The site on this target, an ATP-binding protein from an unclassified Streptomyces, poses a mixed chemical problem. A helix and its neighbouring strands present greasy side chains among positive charges and polar groups, so a binder must cover the former without stranding the latter. All structures and outcomes here are unverified predictions from a structural model.

The target reads: MQLDAESTPVITSRYPLCVPADPTAPQVARIKGRTGLTMLGWPGSHLDAVEVLGVLVINALEHGTTPGAIRQLHACLSVTETRELLIDATDYNPTFRDFERAVAGELGQGLWRARQLGASISWSAAPDFSSKTVRAAMRPLGRGAL

The starting design, a 75-residue helical minibinder, reads: ESLEERFEKVLEEDLDDLFDLFERNPDEKSLEELFSAFLSDFYEFFEFNGEDSSEVMEIFERIFERVLRRRRRRR

Folding the sequences together gives this model.
Amino acid sequence: MQLDAESTPVITSRYPLCVPADPTAPQVARIKGRTGLTMLGWPGSHLDAVEVLGVLVINALEHGTTPGAIRQLHACLSVTETRELLIDATDYNPTFRDFERAVAGELGQGLWRARQLGASISWSAAPDFSSKTVRAAMRPLGRGAL
Amino acid sequence: ESLEERFEKVLEEDLDDLFDLFERNPDEKSLEELFSAFLSDFYEFFEFNGEDSSEVMEIFERIFERVLRRRRRRR
């Protein structure tokens, strides 16, 4: 048996969703996200979560690249066994050069606002470098609660 | 309020909001594509979670028809 020195989140429920890769995407994501959070039984703020989802989708539209005939963006809502909500948005630009500046609010308020809503933001490239995923992690009580 | 009742209420609001979003766009193909994608999201959810989708799909169809009927009356 090989010991894994690194832990990964254990997903207990997952609601994938896709949205058109056009200017309606953030609002479509927010609308669909409300249903997804209900299906997942998320006990935290649905309003905060859908706003963060919208922010990640806007980021994917503005900073990603869309190969030729790609017409959809893929997002996902997941709940972990430790009761965190993971909000993922995937786009086809495998790098995030200005990530630190973006989360600090130096390139606009998007990802910084997601952090103000209690999200921890991270990103990773796909192993084949065809895409990247930006992830927001949220707790059910939000930042500073309790 | 049961989980089913919450799901129906949220779904009805979401479908109504989706109609509002695309009411300014007469391209019915776009709206059909969005509803198909919404339905596909449900199928992927049930596939991942290993649950029977039949009850939720019946609810989806019933709510969709209700929203459609209500919006026709508004004109």

Every swap is in the binder, and each candidate is built on and compared with the incumbent, the best design so far.

Phe42Glu + Phe46Met is probably a worse binder, by prediction. On the second helix, Phe42 covers the target's Tyr15, Thr35 and Met39. Glutamate hydrogen-bonds to Tyr15 but abandons the other two, while binder Met46 only grazes Met39. The lost nonpolar cover may outweigh the new bond.

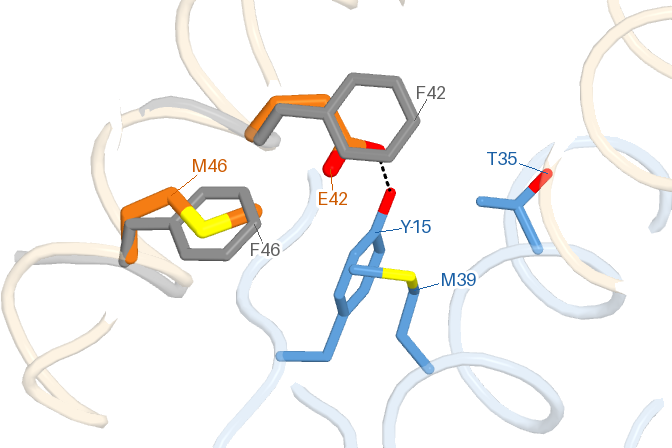
Phe42Glu + Phe46Met beside target Tyr15, Thr35 and Met39, with old side chains gray, new ones orange and target residues blue. In every panel, a dashed line is a polar contact in that particular model; some don't hold up in repeat predictions, and the text doesn't count them.

Binding-wise, Phe45Trp + Phe46Pro is predicted to be severely impaired, with no reliable placement on the target. Both phenylalanines lie against the target's Met39, and Phe45 also meets its Tyr15. Tryptophan may crowd this spot, and proline tends to break helices.

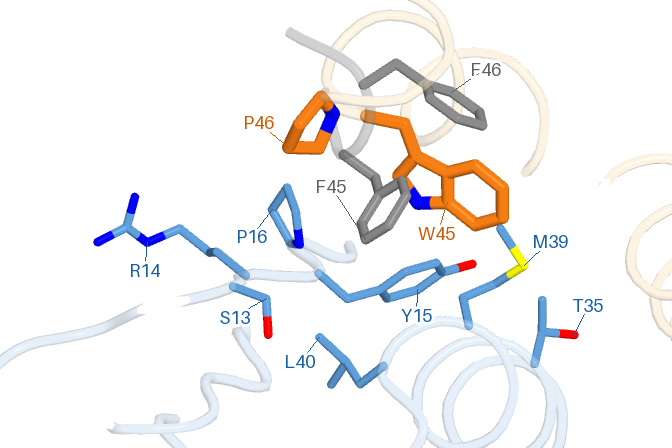
Phe45Trp + Phe46Pro near target Tyr15, Met39 and Leu40.

If I had to sum up the prediction for Leu11Val + Phe46Leu + Asn49Tyr in a word, it'd be worse. Tyr49 settles against the target's Ser13, but Val11 loses a faint touch on its Thr35 and Leu46 lets go of its Met39. Smaller side chains apparently fall short here.

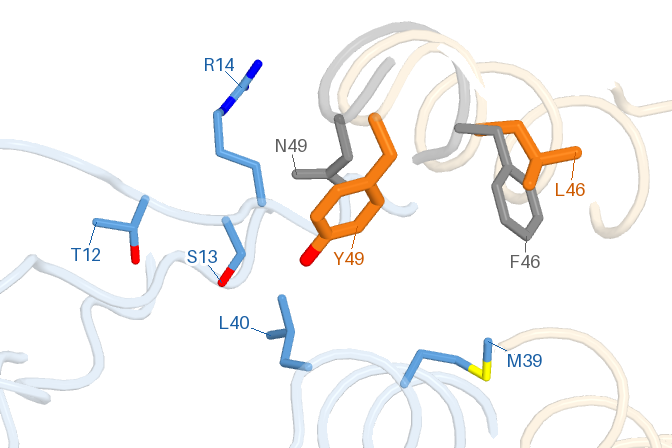
Asn49Tyr and Phe46Leu near target Ser13, Arg14 and Met39.

Our model suggests that Asp14Glu + Phe46Met + Phe48Leu hardly affects recognition of the target. On the first helix, the longer Glu14 moves its salt bridge from target Arg34 to Lys32 and keeps a hydrogen bond to Thr35. Met46 loses the target's Met39, and Leu48 leaves target Ile11, Ser13 and Arg14 for Pro16. Gains and losses may cancel, and the incumbent stays.

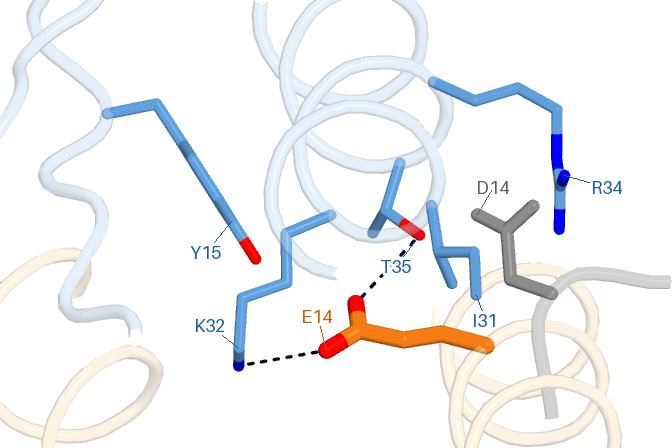
Asp14Glu among target Ile31, Lys32, Arg34 and Thr35.

Asp41Glu + Glu44Asn + Asn49Glu looks, in the model, like a far worse binder than the incumbent, and no trustworthy complex emerges. Originally, Asp41 pairs with the target's Lys32, Glu44 rests on its Pro16, and Asn49 brushes the strand around its Ser13. This candidate alone cannot tell us which swap matters.

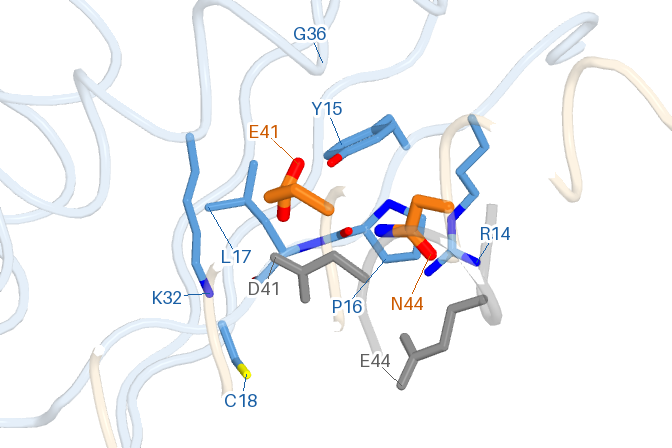
Asp41Glu and Glu44Asn, laid onto the earlier pose, near target Tyr15, Pro16 and Lys32.

Leu18Trp + Phe38Leu + Phe48Gln comes out as a probably weaker binder. Trp18 spreads over the target's Val28, Ile31 and Lys32, and Gln48 shifts to its Pro16. Leu38, however, loses the ring's contacts with target Lys32 and Thr35, and binder Asp14 loses a hydrogen bond to the target backbone. Added bulk evidently does not compensate.

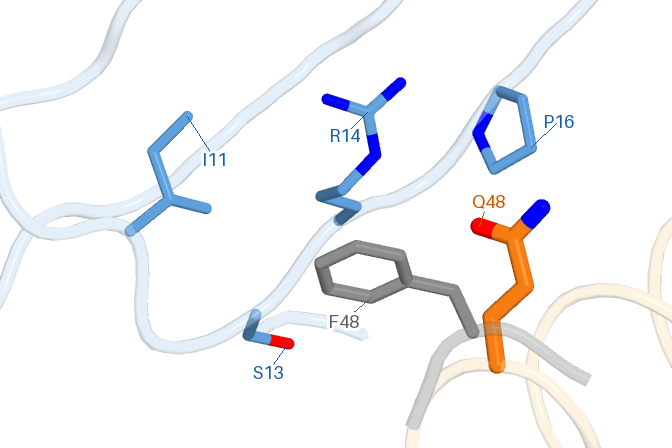
Phe48Gln near target Ile11, Ser13, Arg14 and Pro16.

For Phe38Val + Asn49Thr, predicted binding is impaired. Neither new residue holds a lasting contact. Since Asn49 offers little to begin with, I suspect the loss of the Phe38 ring, which can lie along the hydrocarbon stem of the target's Lys32.

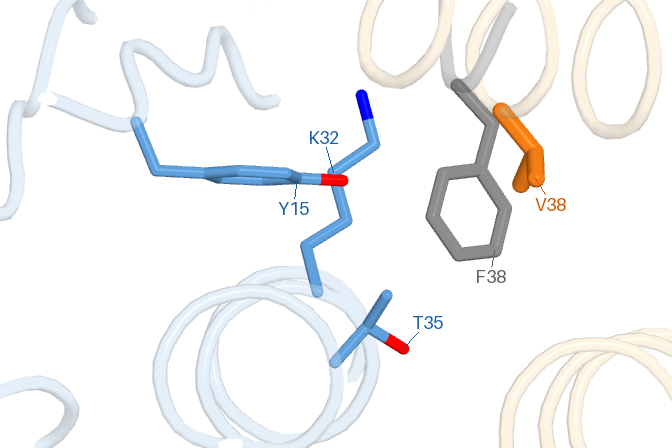
Phe38Val beside target Tyr15, Lys32 and Thr35.

In brief, the forecast for Phe38Ser + Asp41Asn + Phe45Leu is much worse, with no dependable docking. The swaps remove the rings covering the target's Thr35, Tyr15 and Met39 and neutralize the partner of its Lys32. Any of these losses could be costly.

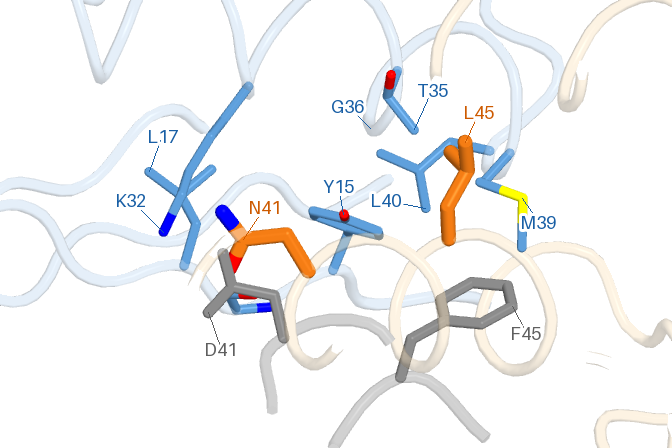
Asp41Asn and Phe45Leu, laid onto the earlier pose, near target Tyr15, Lys32 and Met39.

The model suggests that Asp41Glu + Asn49Glu enhances recognition, and this becomes the incumbent. Glu41 keeps the salt bridge to target Lys32 and the packing on Tyr15 and Leu17, and its extra carbon lets it hydrogen-bond to the Cys18 backbone. Glu49 hydrogen-bonds to the target's Ser13. The earlier candidate carrying both swaps differs only by Glu44Asn, which implicates that swap, perhaps because asparagine suits helices poorly.

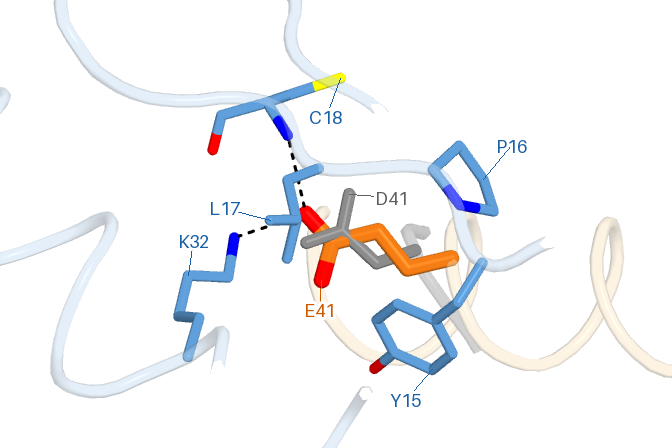
Asp41Glu beside target Tyr15, Leu17, Cys18 and Lys32.

Glu41Met + Phe42Ile looks like a much weaker binder in the prediction, and it shifts on the target. Met41 touches the target's Lys32 but can neither pair with its charge nor keep the bond to its Cys18. Ile42 gives up target Tyr15, Thr35 and Met39.

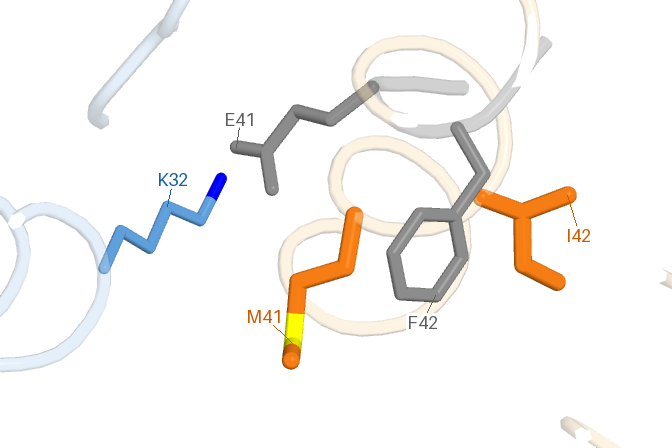
Glu41Met + Phe42Ile near target Lys32, with the old binder laid onto the new pose.

Leu3Val + Leu18Ile + Glu41Leu is probably a far worse binder, one the model cannot place with confidence. Leu3 only skims the target's Thr38, while Leu18 covers its Val28 and Ile31. Losing the Glu41 carboxylate again is a plausible cause, though the other swaps may contribute.

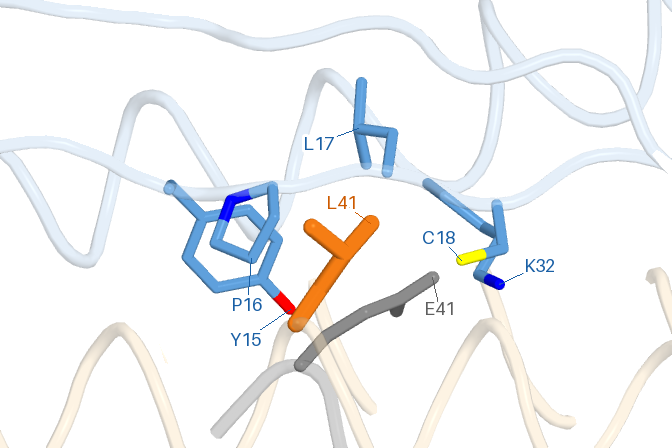
Glu41Leu, laid onto the earlier pose, near target Tyr15, Cys18 and Lys32.

With Leu3Arg + Phe45Tyr + Phe48Ile, expected binding is badly impaired and the pose is uncertain. Phe45 sits against the target's Tyr15 and Met39, where an added hydroxyl might find no partner. Arg3 also brings charge near target Thr38, and Ile48 removes a ring from the target's strand, so the cause is unresolved.

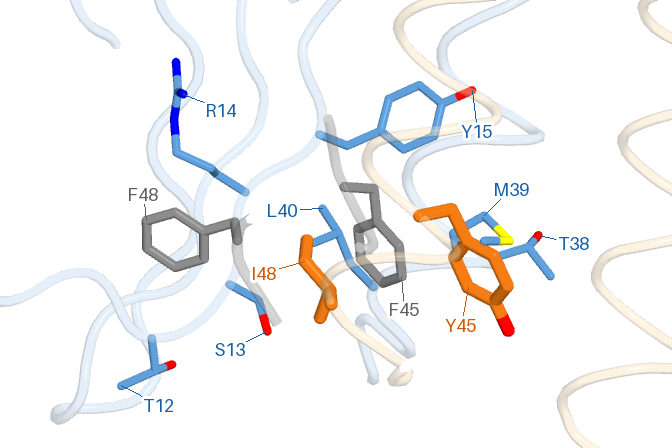
Phe45Tyr and Phe48Ile, laid onto the earlier pose, near target Arg14, Tyr15 and Met39.

I'd sum up the prediction for Phe7Arg + Asp14Val as far worse, with no settled binding mode. Arginine puts a charge where Phe7 meets the target's greasy Met39. Valine can replace neither Asp14's salt bridge to target Arg34 nor its hydrogen bonds to Thr35.

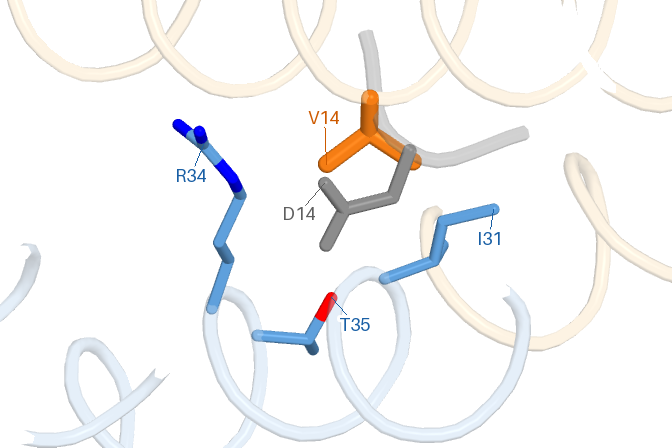
Asp14Val beside target Ile31, Arg34 and Thr35.

Our model suggests that Val10Phe + Glu33Leu + Glu44Gly greatly hinders recognition, leaving the complex ill-defined. Val10 lies against the target's Arg34, where a ring may not fit, and glycine may loosen the second helix beside target Pro16. Binder Glu33 has no stable contact to lose.

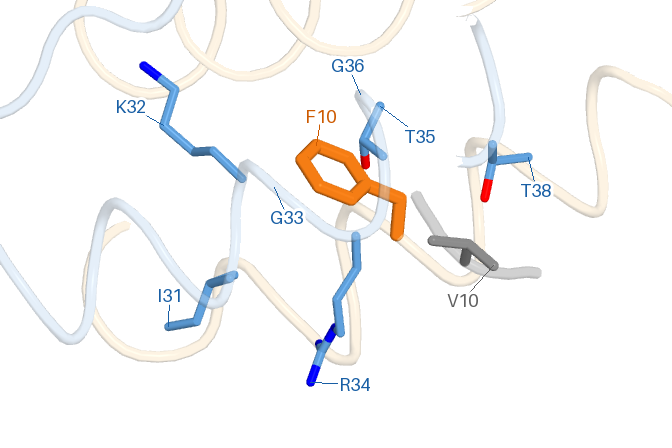
Val10Phe, laid onto the earlier pose, near target Arg34, Thr35 and Thr38.

Phe7Ile + Leu34Val + Ala37Asp looks like a better binder in the model and becomes the incumbent. Ile7 still covers the target's Met39, and Val34 meets its Pro20 and Val28, where the incumbent's leucine has no firm contact. Asp37 trades alanine's faint touch on target Lys32 for packing on Cys18 and a hydrogen bond to Gln72. The swaps may share the credit.

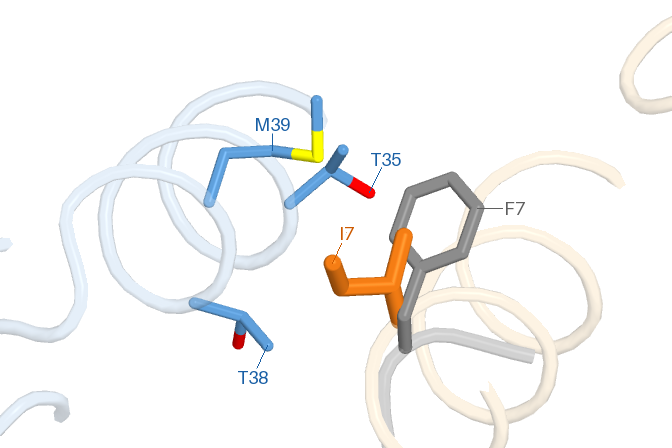
Phe7Ile beside target Thr35, Thr38 and Met39.

Lys9Ala + Ser30Met is probably a neutral change, by prediction, so the incumbent stays. Binder position 9 stays clear of the target, while Met30 exchanges a light touch on target Asp22 for packing on Pro20. Salt bridges also appear to the target's Arg34 and Arg71, so more contacts need not mean a better design.

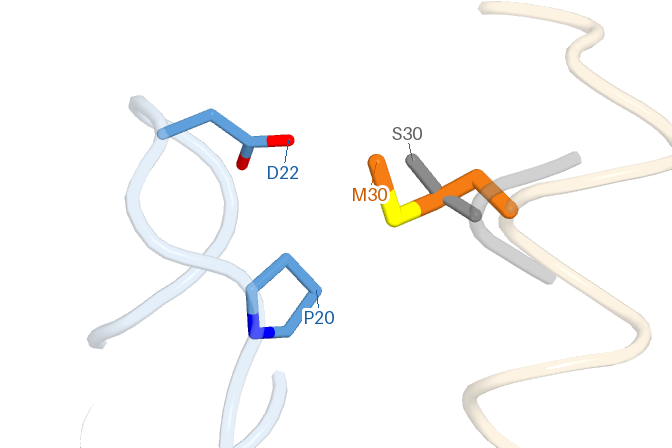
Ser30Met near target Pro20 and Asp22.

Binding-wise, Val10Ile + Lys29Glu + Phe48Ser is predicted to be improved, and it becomes the incumbent. Ile10 covers the same target residues as valine, Arg34, Thr35 and Thr38, perhaps more snugly. Ser48 releases target Ser13 and Arg14. Glu29, in the binder's loop, touches nothing, but its neighbours Glu28 and Ser30 now engage the target's Asp22. The contacts don't single out a cause.

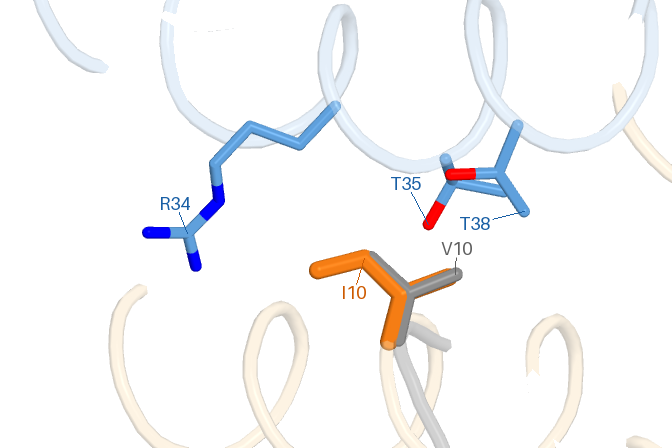
Val10Ile beside target Arg34, Thr35 and Thr38.

My summary of the forecast for Asp17Ile + Phe46Tyr + Glu49Arg is far worse. Ile17 keeps the target's Ile31 but loses the salt bridge to its Arg34, and Arg49 loses the hydrogen bond to its Ser13. Tyr46 still covers target Met39, so the missing acids are the likelier explanation.

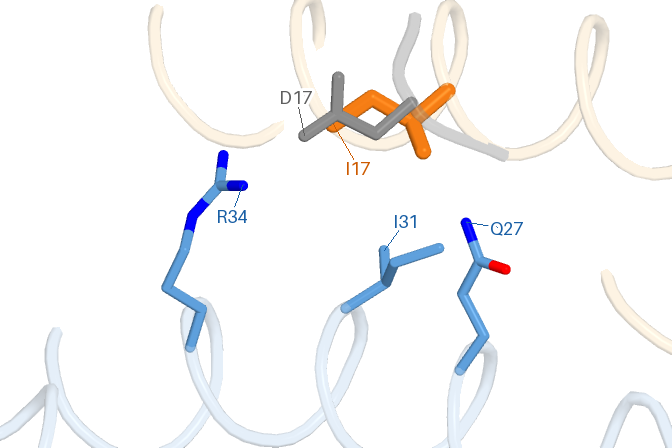
Asp17Ile near target Gln27, Ile31 and Arg34.

The model suggests that Asp37Asn + Glu41Tyr strongly hinders recognition and yields no credible pose. Asparagine could in principle still bond to the target's Gln72, but tyrosine puts a bulky, uncharged ring where Glu41 links target Lys32 and Cys18. Every candidate without an acid at this position fares badly.

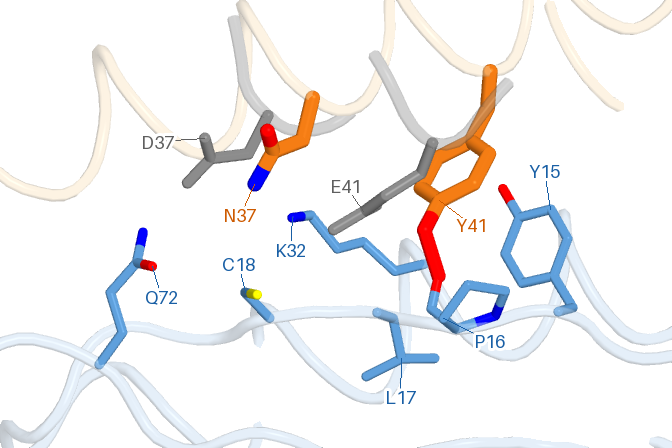
Glu41Tyr + Asp37Asn near target Cys18, Lys32 and Gln72.

The best design thus carries Phe7Ile + Val10Ile + Lys29Glu + Leu34Val + Ala37Asp + Asp41Glu + Phe48Ser + Asn49Glu. It is predicted to bind far better than the start, with a confidently modelled interface.

Its sequence is: ESLEERIEKILEEDLDDLFDLFERNPDEESLEEVFSDFLSEFYEFFESEGEDSSEVMEIFERIFERVLRRRRRRR

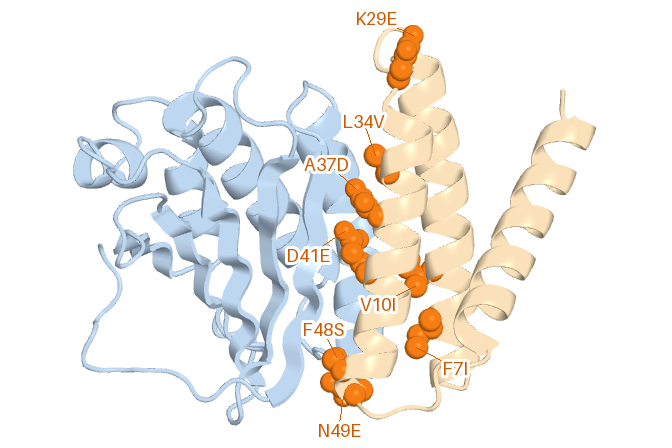
The final complex, with the target pale blue, the binder pale orange and side chains that differ from the start as orange spheres.

The predictions favor acids facing this target's positive charges: binder Asp14 and Asp17 at its Arg34, and Glu41 at its Lys32 and the Cys18 backbone. They also favor hydrogen bonds from binder Asp37 and Glu49 to target Gln72 and Ser13. Around these, the binder's Phe38, Phe42, Phe45 and Phe46 cover the target helix from Lys32 to Leu40, with Phe45 also reaching Tyr15. Medium-sized hydrophobic side chains suit binder positions 7, 10 and 34, while position 48 needs no ring.

The predictions argue against removing those acids, replacing the four phenylalanines, or putting asparagine, glycine or proline at the second-helix positions where they were tried. Because the swaps come in groups, most of these preferences remain inferences.